A nanobody against a NUMOD4 domain-containing protein

Target, a NUMOD4 domain-containing protein from Klebsiella oxytoca: MTDEIWLEIEGFEGRYEISNFGRVRSVGRFVNMMRRNGIIGKKWKKEKILKTHTWGAPYPGIVLLSDDMKRHRKAIHQLVAKAFLPNPMGYLIVDHIDSNSHNARVDNLRWCTAGQNIEFAYQSGNRKLGKEHHFAKLPRNESGFCQKE

Starting nanobody: QVQLVETGGGLVQAGGSLRLSCAASGRSVSDINIAWFRQAPGTEREFVALILYIGAIKYADSVKGRFVISRDNDKNMAYLQMNSLKSEDTAIYYCGASESTDMPRYKRTSAFDYWGQGTQVTVSS

Predicted complex (target, then binder):
């Protein structure tokens, strides 16, 4: 059984971390706050496991706040894959191996091309009939499958 | 208690390759996180590569596509294959280890409790 491991999230260092189990936490840190007397003080903001949401997407996501106070919507499975799975081929799609898009554990994720992802959907029966689609030729790994690591 | 010994350093021409080895003892490499750091004269020790005990791998941007970290559990070794070497890769390379599952700041030397004595890599222009 694998332990839960936390890594910093690129672009959010010192603010948020992602685990191999698909959890996001805020980092414990001191933050500035305005006291009632107008003097700026410091408050400890403790580490907290953050709640995820779907917002109508088929997979869980979260909003992360960058240092410039901008809000960034992030898909959990993307954060996990970027932190924990090597992507030497530069694939753009993160696929769920068990086809359960709520299971963002790293052992359930793989990097794929768009063509490989469409092919897996047809094989699993998830692709609905509709407008005709054809697979574009896309770069493949040496095996022709998604990379698992 | 983990002990680490680096080997494989030396002099190499730019564009060449070297493989560094890190022999571990006291714990299996399959149970610890292993990183390579390097230090050029007059600089701080900087992160190069990491392999987590669960197998996840991270690289510094400056070495991505040229360096490959790996391990051999049977020999209790970790490796850094360095390809397409550049003069700016000249440094003492250190193998570091941590038994912690909490590695959010893996680019910092403070994340690692055990260190080897280092091996010199010199890339001639």
């Amino acid at each position: 059984m694998t332990d839960e491991i936390w890594l910093e999230i690129e672009g959010f260092e010192g603010r948020y971390e992602i685990s191999n189990f698909g959890r996001v936490r805020s980092v414990g840190r001191f933050v500035n706050m305005m006291r009632r007397n107008g003097i700026i003080g410091k408050k400890w903001k403790k580490e907290k496991i953050l709640k995820t949401h779907t917002w109508g997407a088929p997979y869980p996501g979260i909003v992360l706040l960058s240092d410039d106070m901008k809000r960034h919507r992030k898909a959990i499975h993307q954060l996990v894959a970027k932190a924990f799975l090597p992507n030497p081929m530069g694939y753009l799609i993160v696929d769920h191996i068990d086809s359960n898009s709520h299971n963002a554990r790293v052992d359930n994720l793989r990097w794929c091309t768009a063509g490989q992802n469409i092919e897996f959907a047809y094989q699993s029966g998830n692709r609905k009939l509709g407008k005709e689609h054809h697979f574009a030729k896309l770069p493949r790994n040496e095996s022709g499958f998604c990379q698992k690591e | 208690q983990v002990q680490l010994v680096e080997t494989g350093g030396g002099l190499v021409q730019a564009g060449g390759s070297l493989r560094l080895s890190c022999a571990a003892s006291g714990r299996s490499v399959s149970d610890i996180n292993i990183a390579w750091f390097r230090q050029a004269p007059g600089t701080e020790r900087e992160f190069v590569a990491l392999i987590l005990y669960i197998g996840a791998i991270k690289y510094a941007d400056s070495v991505k596509g040229r360096f490959v970290i790996s391990r051999d559990n049977d020999k209790n070794m970790a490796y850094l294959q360095m390809n397409s070497l550049k003069s700016e890769d000249t440094a003492i390379y250190y193998c570091g280890a941590s038994e912690s599952t909490d590695m959010p700041r893996y680019k910092r030397t403070s994340a690692f409790d055990y260190w080897g004595q280092g091996t010199q890599v010199t890339v001639s222009s």

Both chains are numbered sequentially, without an antibody numbering scheme. The site comprises the target's N-terminal stretch, T2 to E8, which runs from loop into strand, the strand residues E17 and R25, and a neighboring patch that includes N20 and the helical A83 and F84. The binder's CDR2 covers target I5, L7 and F84, while its CDR3 forms backbone hydrogen bonds with the strand.

All structures here are predicted, and every verdict on binding is calculated from their interfaces rather than measured. Each trial modifies the template, the best design so far.

Trial 1. Y53→F/P104→A. Binder Y53 hydrogen-bonds to target D3 and rests on I5; P104 touches target L7 and E17 and forms a backbone hydrogen bond with E8. Predicted binding is much stronger, and the variant becomes the template. F53 lies against D3 and I5. The backbone of A104 bonds to target W6 instead of E8, and that of binder T101 also bonds to W6. Alanine has the amide hydrogen that proline lacks, which may improve strand pairing, although neither substitution is tested alone.

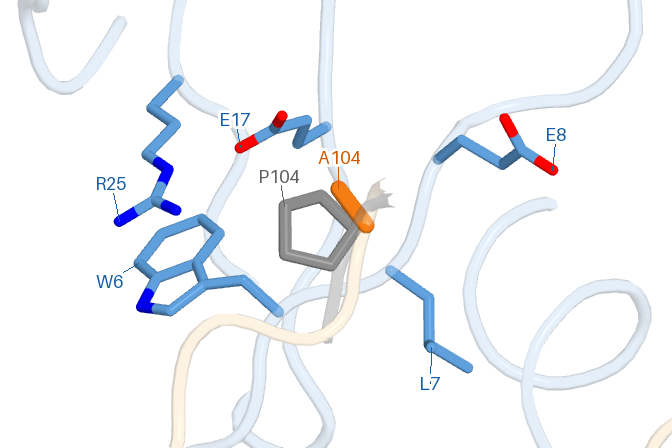
P104→A beside target W6, L7, E8 and E17, with the old side chain gray, the new one orange and target residues blue. Dashes in these pictures mark polar contacts in a single prediction; the discussion ignores those that don't recur across predictions.

Trial 2. A56→L/M103→F/A104→Q. Binder A56 touches target F84, while M103 and A104 pair with the W6 backbone. The calculation strongly disfavors the variant and finds no reliable binding mode. All three side chains become bulkier, so crowding is plausible, but its source cannot be located.

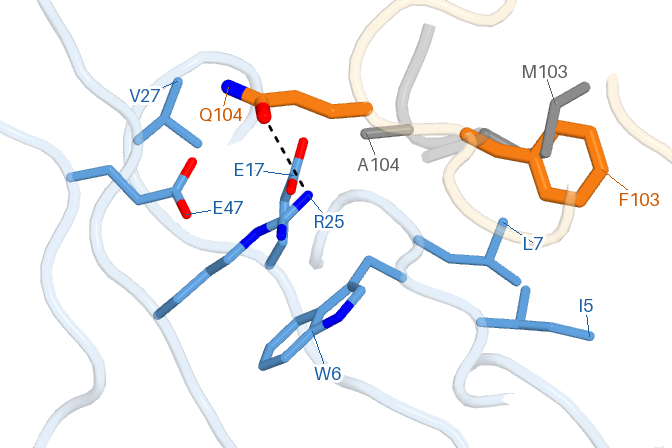
A104→Q and M103→F near target I5, W6, L7 and E17.

Trial 3. A56→Y/T101→H. Binder A56 lies on target F84; T101 touches I5 and bonds to the W6 backbone. The result is a far poorer predicted binder. Y56 reaches target F84 and V106, and H101 hydrogen-bonds to D3 but leaves I5. Binder L52 and I54 both lose F84, and I54 also loses N20, suggesting that the new contacts come at the expense of existing packing.

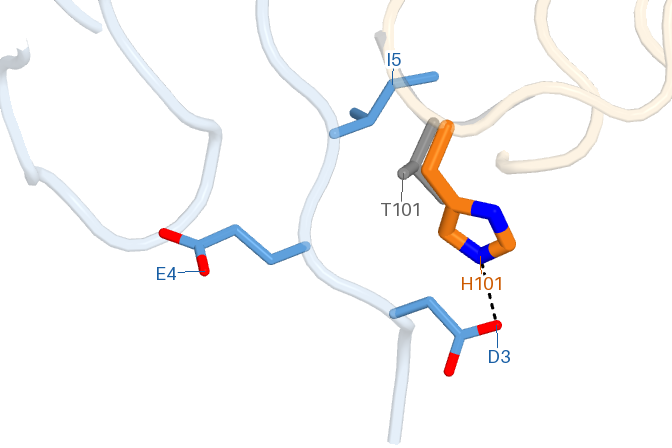
T101→H beside target D3, E4 and I5.

Trial 4. K58→G/T101→L. Binder K58 hydrogen-bonds to the backbone of target A83, and T101 rests on I5. The pair is predicted to impair binding severely, leaving the nanobody's position uncertain. Glycine cannot supply the side-chain bond and makes the backbone more flexible, though leucine may also fit poorly.

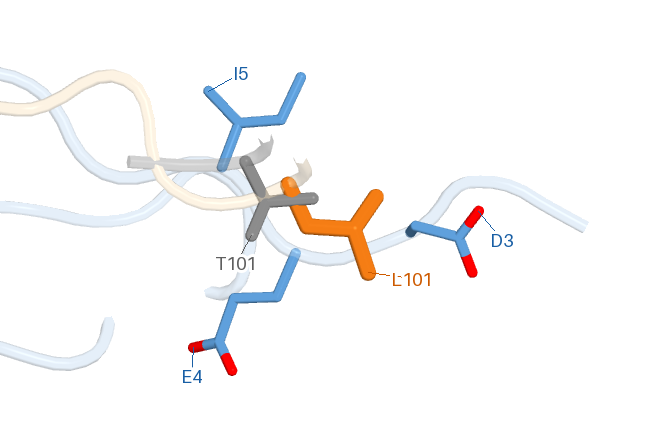
T101→L beside target D3, E4 and I5.

Trial 5. K58→E/T101→S/M103→L. Binder K58 again starts at target A83, with T101 and M103 along the W6 backbone. Predicted binding is much weaker, and no dependable pose emerges. Glutamate cannot donate a hydrogen bond to a backbone carbonyl, and serine lacks threonine's methyl group for packing; either could contribute.

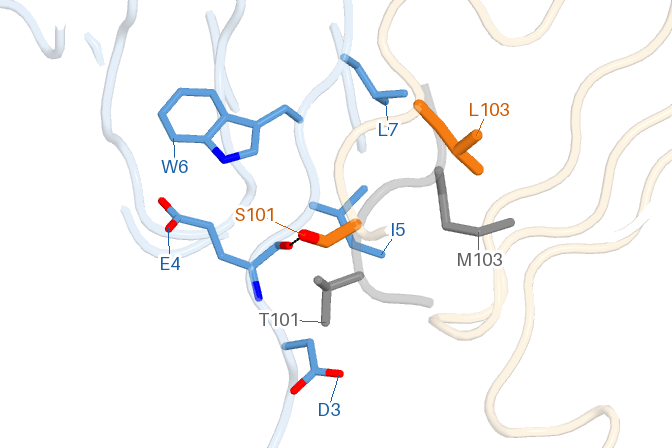
T101→S and M103→L along target D3 to L7.

Trial 6. L52→E/I54→L. Binder L52 contacts target L7 and F84, and I54 contacts I5, N20 and F84. These substitutions are predicted to destabilize the complex greatly, and its arrangement is unresolved. Burying a carboxylate against nonpolar side chains is the likelier cost, though leucine's different branching may matter too.

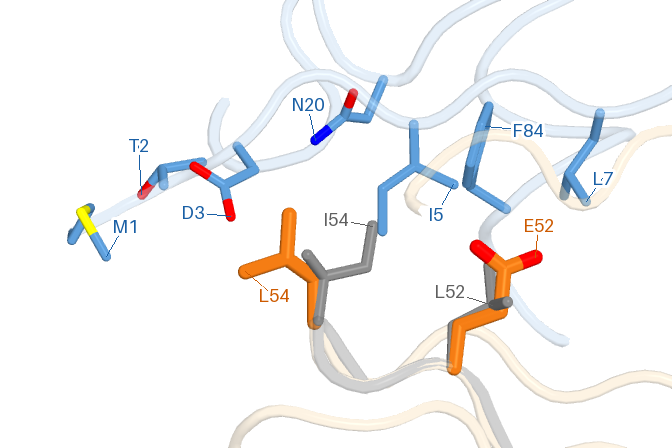
I54→L and L52→E, overlaid on the template's pose, near target I5, L7, N20 and F84.

Trial 7. F53→L/S100→T/T101→Q. Binder F53 covers target D3 and I5, S100 has no steady contact, and T101 touches I5 and W6. The variant is a poorer predicted binder. L53 retains only I5, T100 grazes it, and Q101 spreads across D3, E4 and I5 while keeping its backbone bond. Binder M103 gains I5 and Y106 loses target E8. These shifts offer no clear explanation.

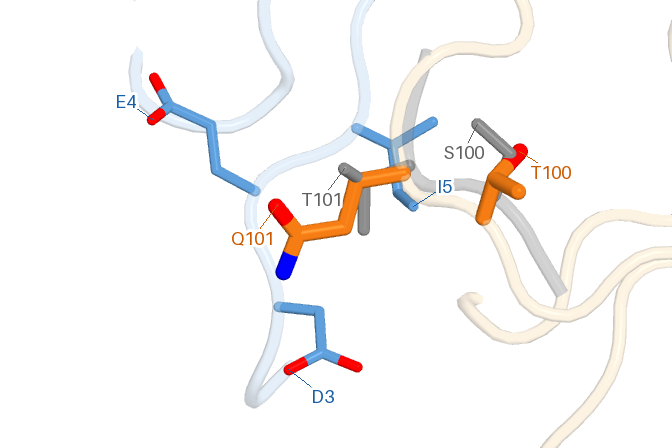
T101→Q and S100→T beside target D3, E4 and I5.

Trial 8. F53→L/A111→K. Binder F53 packs against target D3 and I5, whereas A111 has no lasting contact. Predicted binding is stronger, and both substitutions enter the template. L53 keeps both neighbors, so an aromatic ring seems unnecessary. The changes at M103 and Y106 seen in trial 7 recur and thus cannot explain the difference. K111 makes no steady contact, but its charge might complement this acidic site from a distance.

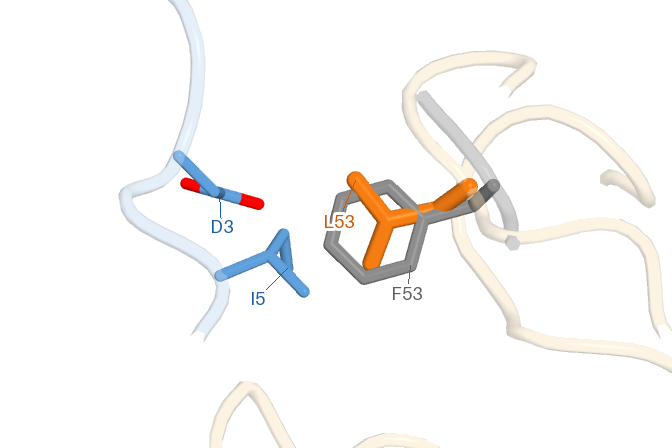
F53→L beside target D3 and I5.

Trial 9. L52→V/T101→I. Binder L52 now spans target I5, L7 and F84, and T101 adjoins I5. The calculation heavily disfavors the pair and cannot place the nanobody with confidence. Valine may be too short to span the patch, while isoleucine puts a wholly nonpolar side chain near the target's acidic loop.

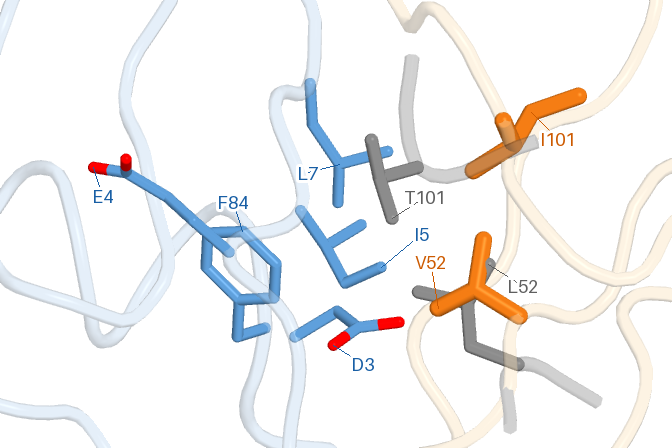
T101→I and L52→V near target D3, I5, L7 and F84.

Trial 10. I57→V/A104→S/Y106→Q. Binder I57 has no steady contact, A104 sits against target L7, E8 and E17, and Y106 covers L7. Predicted binding is far weaker, with no trustworthy pose. Two nonpolar surfaces next to L7 become more polar, which probably suits that leucine poorly.

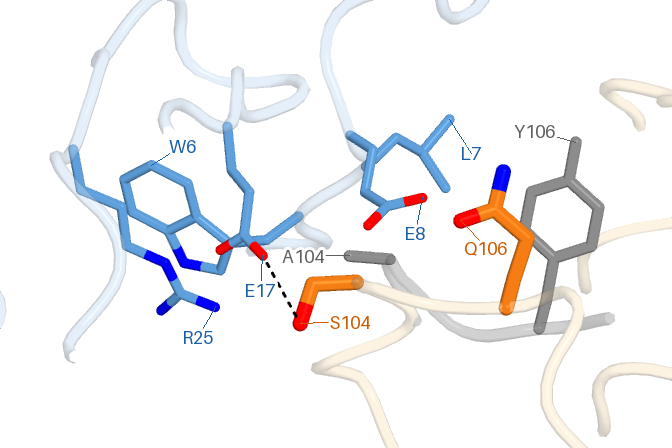
A104→S and Y106→Q near target W6, L7, E8 and E17.

Trial 11. A104→M/Y106→K. Binder A104 and Y106 both touch target L7. The change is predicted to impair binding greatly, and the geometry is again uncertain. Methionine may crowd the paired backbones, and lysine replaces a broad ring with a flexible, charged chain.

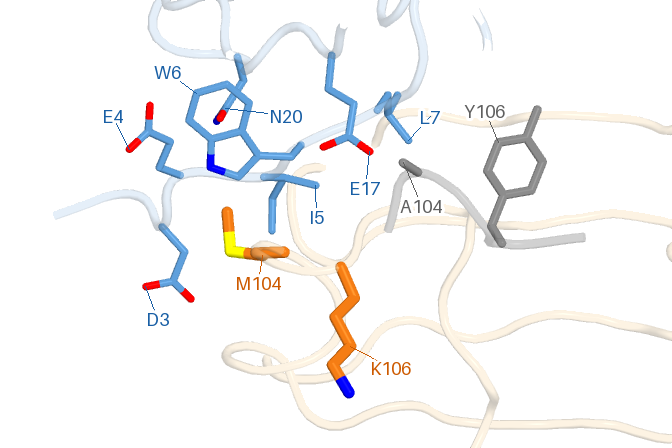
A104→M and Y106→K, overlaid on the template's pose, near target W6, L7 and E17.

Trial 12. G55→N/D102→N. Binder G55 makes no steady contact; D102 forms a salt bridge with target R25 but also lies near the like charge of E17. Predicted binding is essentially unchanged, and the template is kept. N55 stays free, and N102 only brushes target W6, E17 and R25. Losing an attraction and a repulsion together may roughly cancel out.

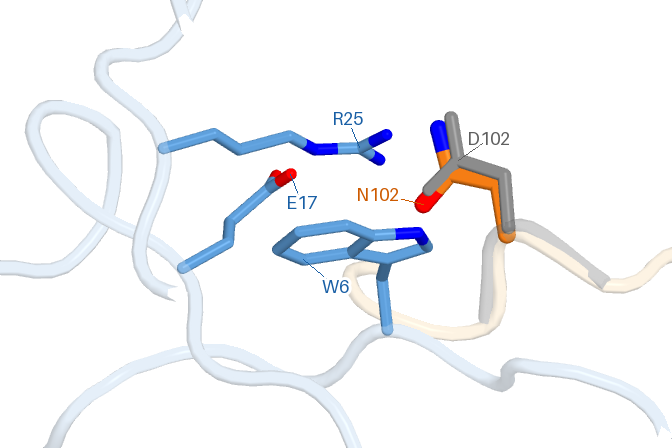
D102→N beside target W6, E17 and R25.

Trial 13. I54→N/D102→F/A104→R. Binder I54 touches target T2, I5, N20 and F84, D102 pairs with R25, and A104 lies against the strand. This is a much poorer predicted binder, without a convincing pose. Asparagine gives up nonpolar packing, phenylalanine lands between charged residues, and arginine may be too large despite nearby glutamates; their effects cannot be separated.

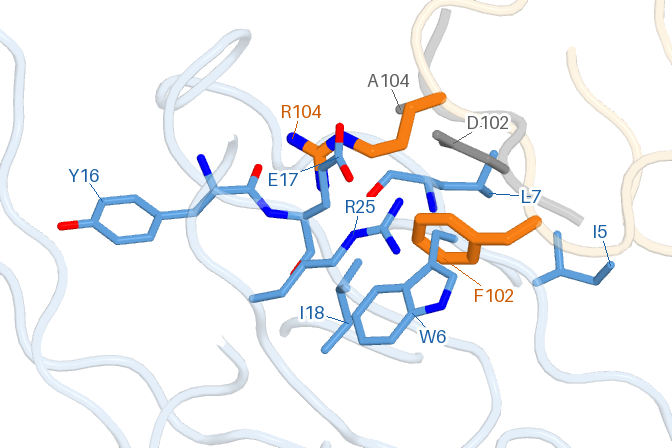
A104→R and D102→F, overlaid on the template's pose, near target W6, L7, E17 and R25.

Trial 14. L53→Y/T101→E. Binder L53 rests on target D3 and I5, and T101 on I5 and the W6 backbone. The pair is predicted to destabilize the complex markedly. Y53 regains the starting hydrogen bond to D3, but E101 brings a negative charge close to that same aspartate, and both E101 and binder L52 lose I5. Repulsion and lost packing probably outweigh the restored bond.

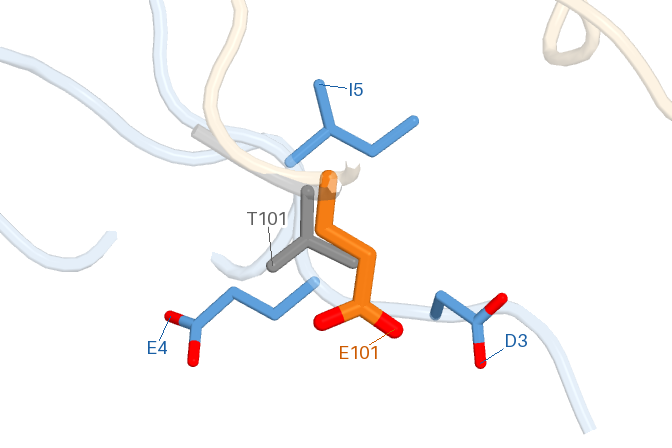
T101→E beside target D3, E4 and I5.

Trial 15. L52→H/R105→Q. Binder L52 contacts target I5, L7 and F84, while R105 just grazes G14. The variant is strongly disfavored by the calculation, which settles on no reliable pose. A polar imidazole probably matches the hydrophobic patch poorly, though the lost positive charge could also count.

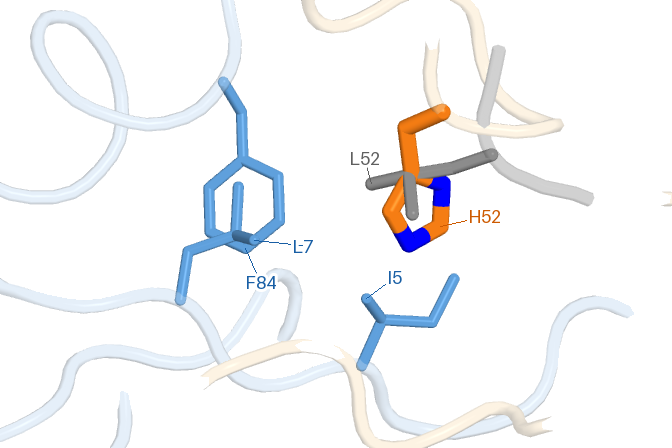
L52→H among target I5, L7 and F84.

Trial 16. A56→Y/T101→H/R105→K. Binder A56 touches target F84, T101 contacts I5 and W6, and R105 skims G14. The set is predicted to improve binding and becomes the template. Y56 packs against target L85 and V106, H101 covers D3 and I5 while retaining its backbone bond, and K105 has no steady contact. Binder I54 trades F84 for D3, and D102 is no longer close to E17. Unlike in trial 3, L52 keeps F84, I54 keeps N20 and H101 reaches I5. The differing background of L53, K105 and K111 may allow this fit.

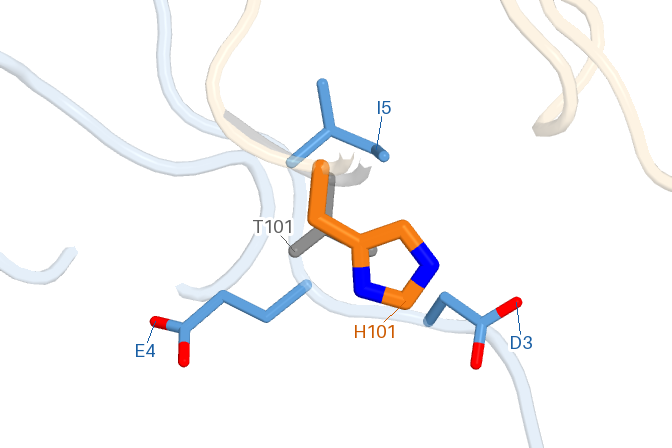
T101→H beside target D3, E4 and I5.

The design from trial 16 is the best overall, with a confidently modelled interface and much stronger predicted binding than the start. It carries Y53→L/A56→Y/T101→H/P104→A/R105→K/A111→K.

Final nanobody: QVQLVETGGGLVQAGGSLRLSCAASGRSVSDINIAWFRQAPGTEREFVALILLIGYIKYADSVKGRFVISRDNDKNMAYLQMNSLKSEDTAIYYCGASESHDMAKYKRTSKFDYWGQGTQVTVSS

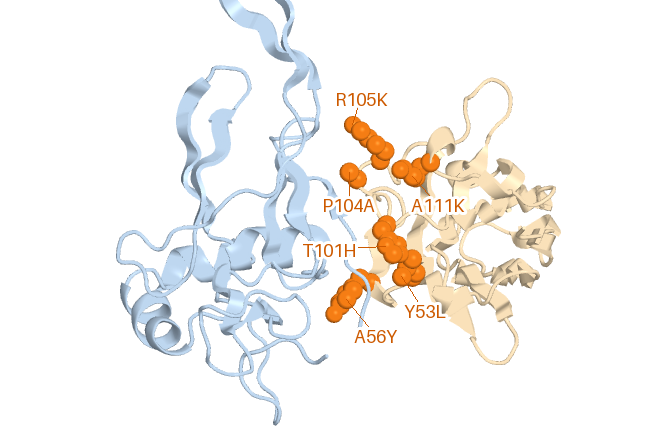
The final complex, with the target pale blue, the binder pale orange and side chains that differ from the start shown as orange spheres.

The predictions favor a binder that combines nonpolar packing on target I5, L7 and F84 with backbone pairing to W6. In CDR2, this means leucine at 52, hydrophobic residues at 53 and 54, and lysine at 58 to donate a hydrogen bond to target A83. In CDR3, positions 101, 103 and 104 provide the pairing, with small alanine preferred at 104 and tyrosine at 106 covering L7. Tyrosine at 56 and histidine at 101 are favored only in the right background, and the salt bridge from binder D102 to target R25 appears dispensable.

The calculations argue against polar or shorter residues at 52, a negative charge near target D3, bulk at 104, and the loss of binder K58 or Y106. Because every trial combines substitutions, each of these preferences remains an inference.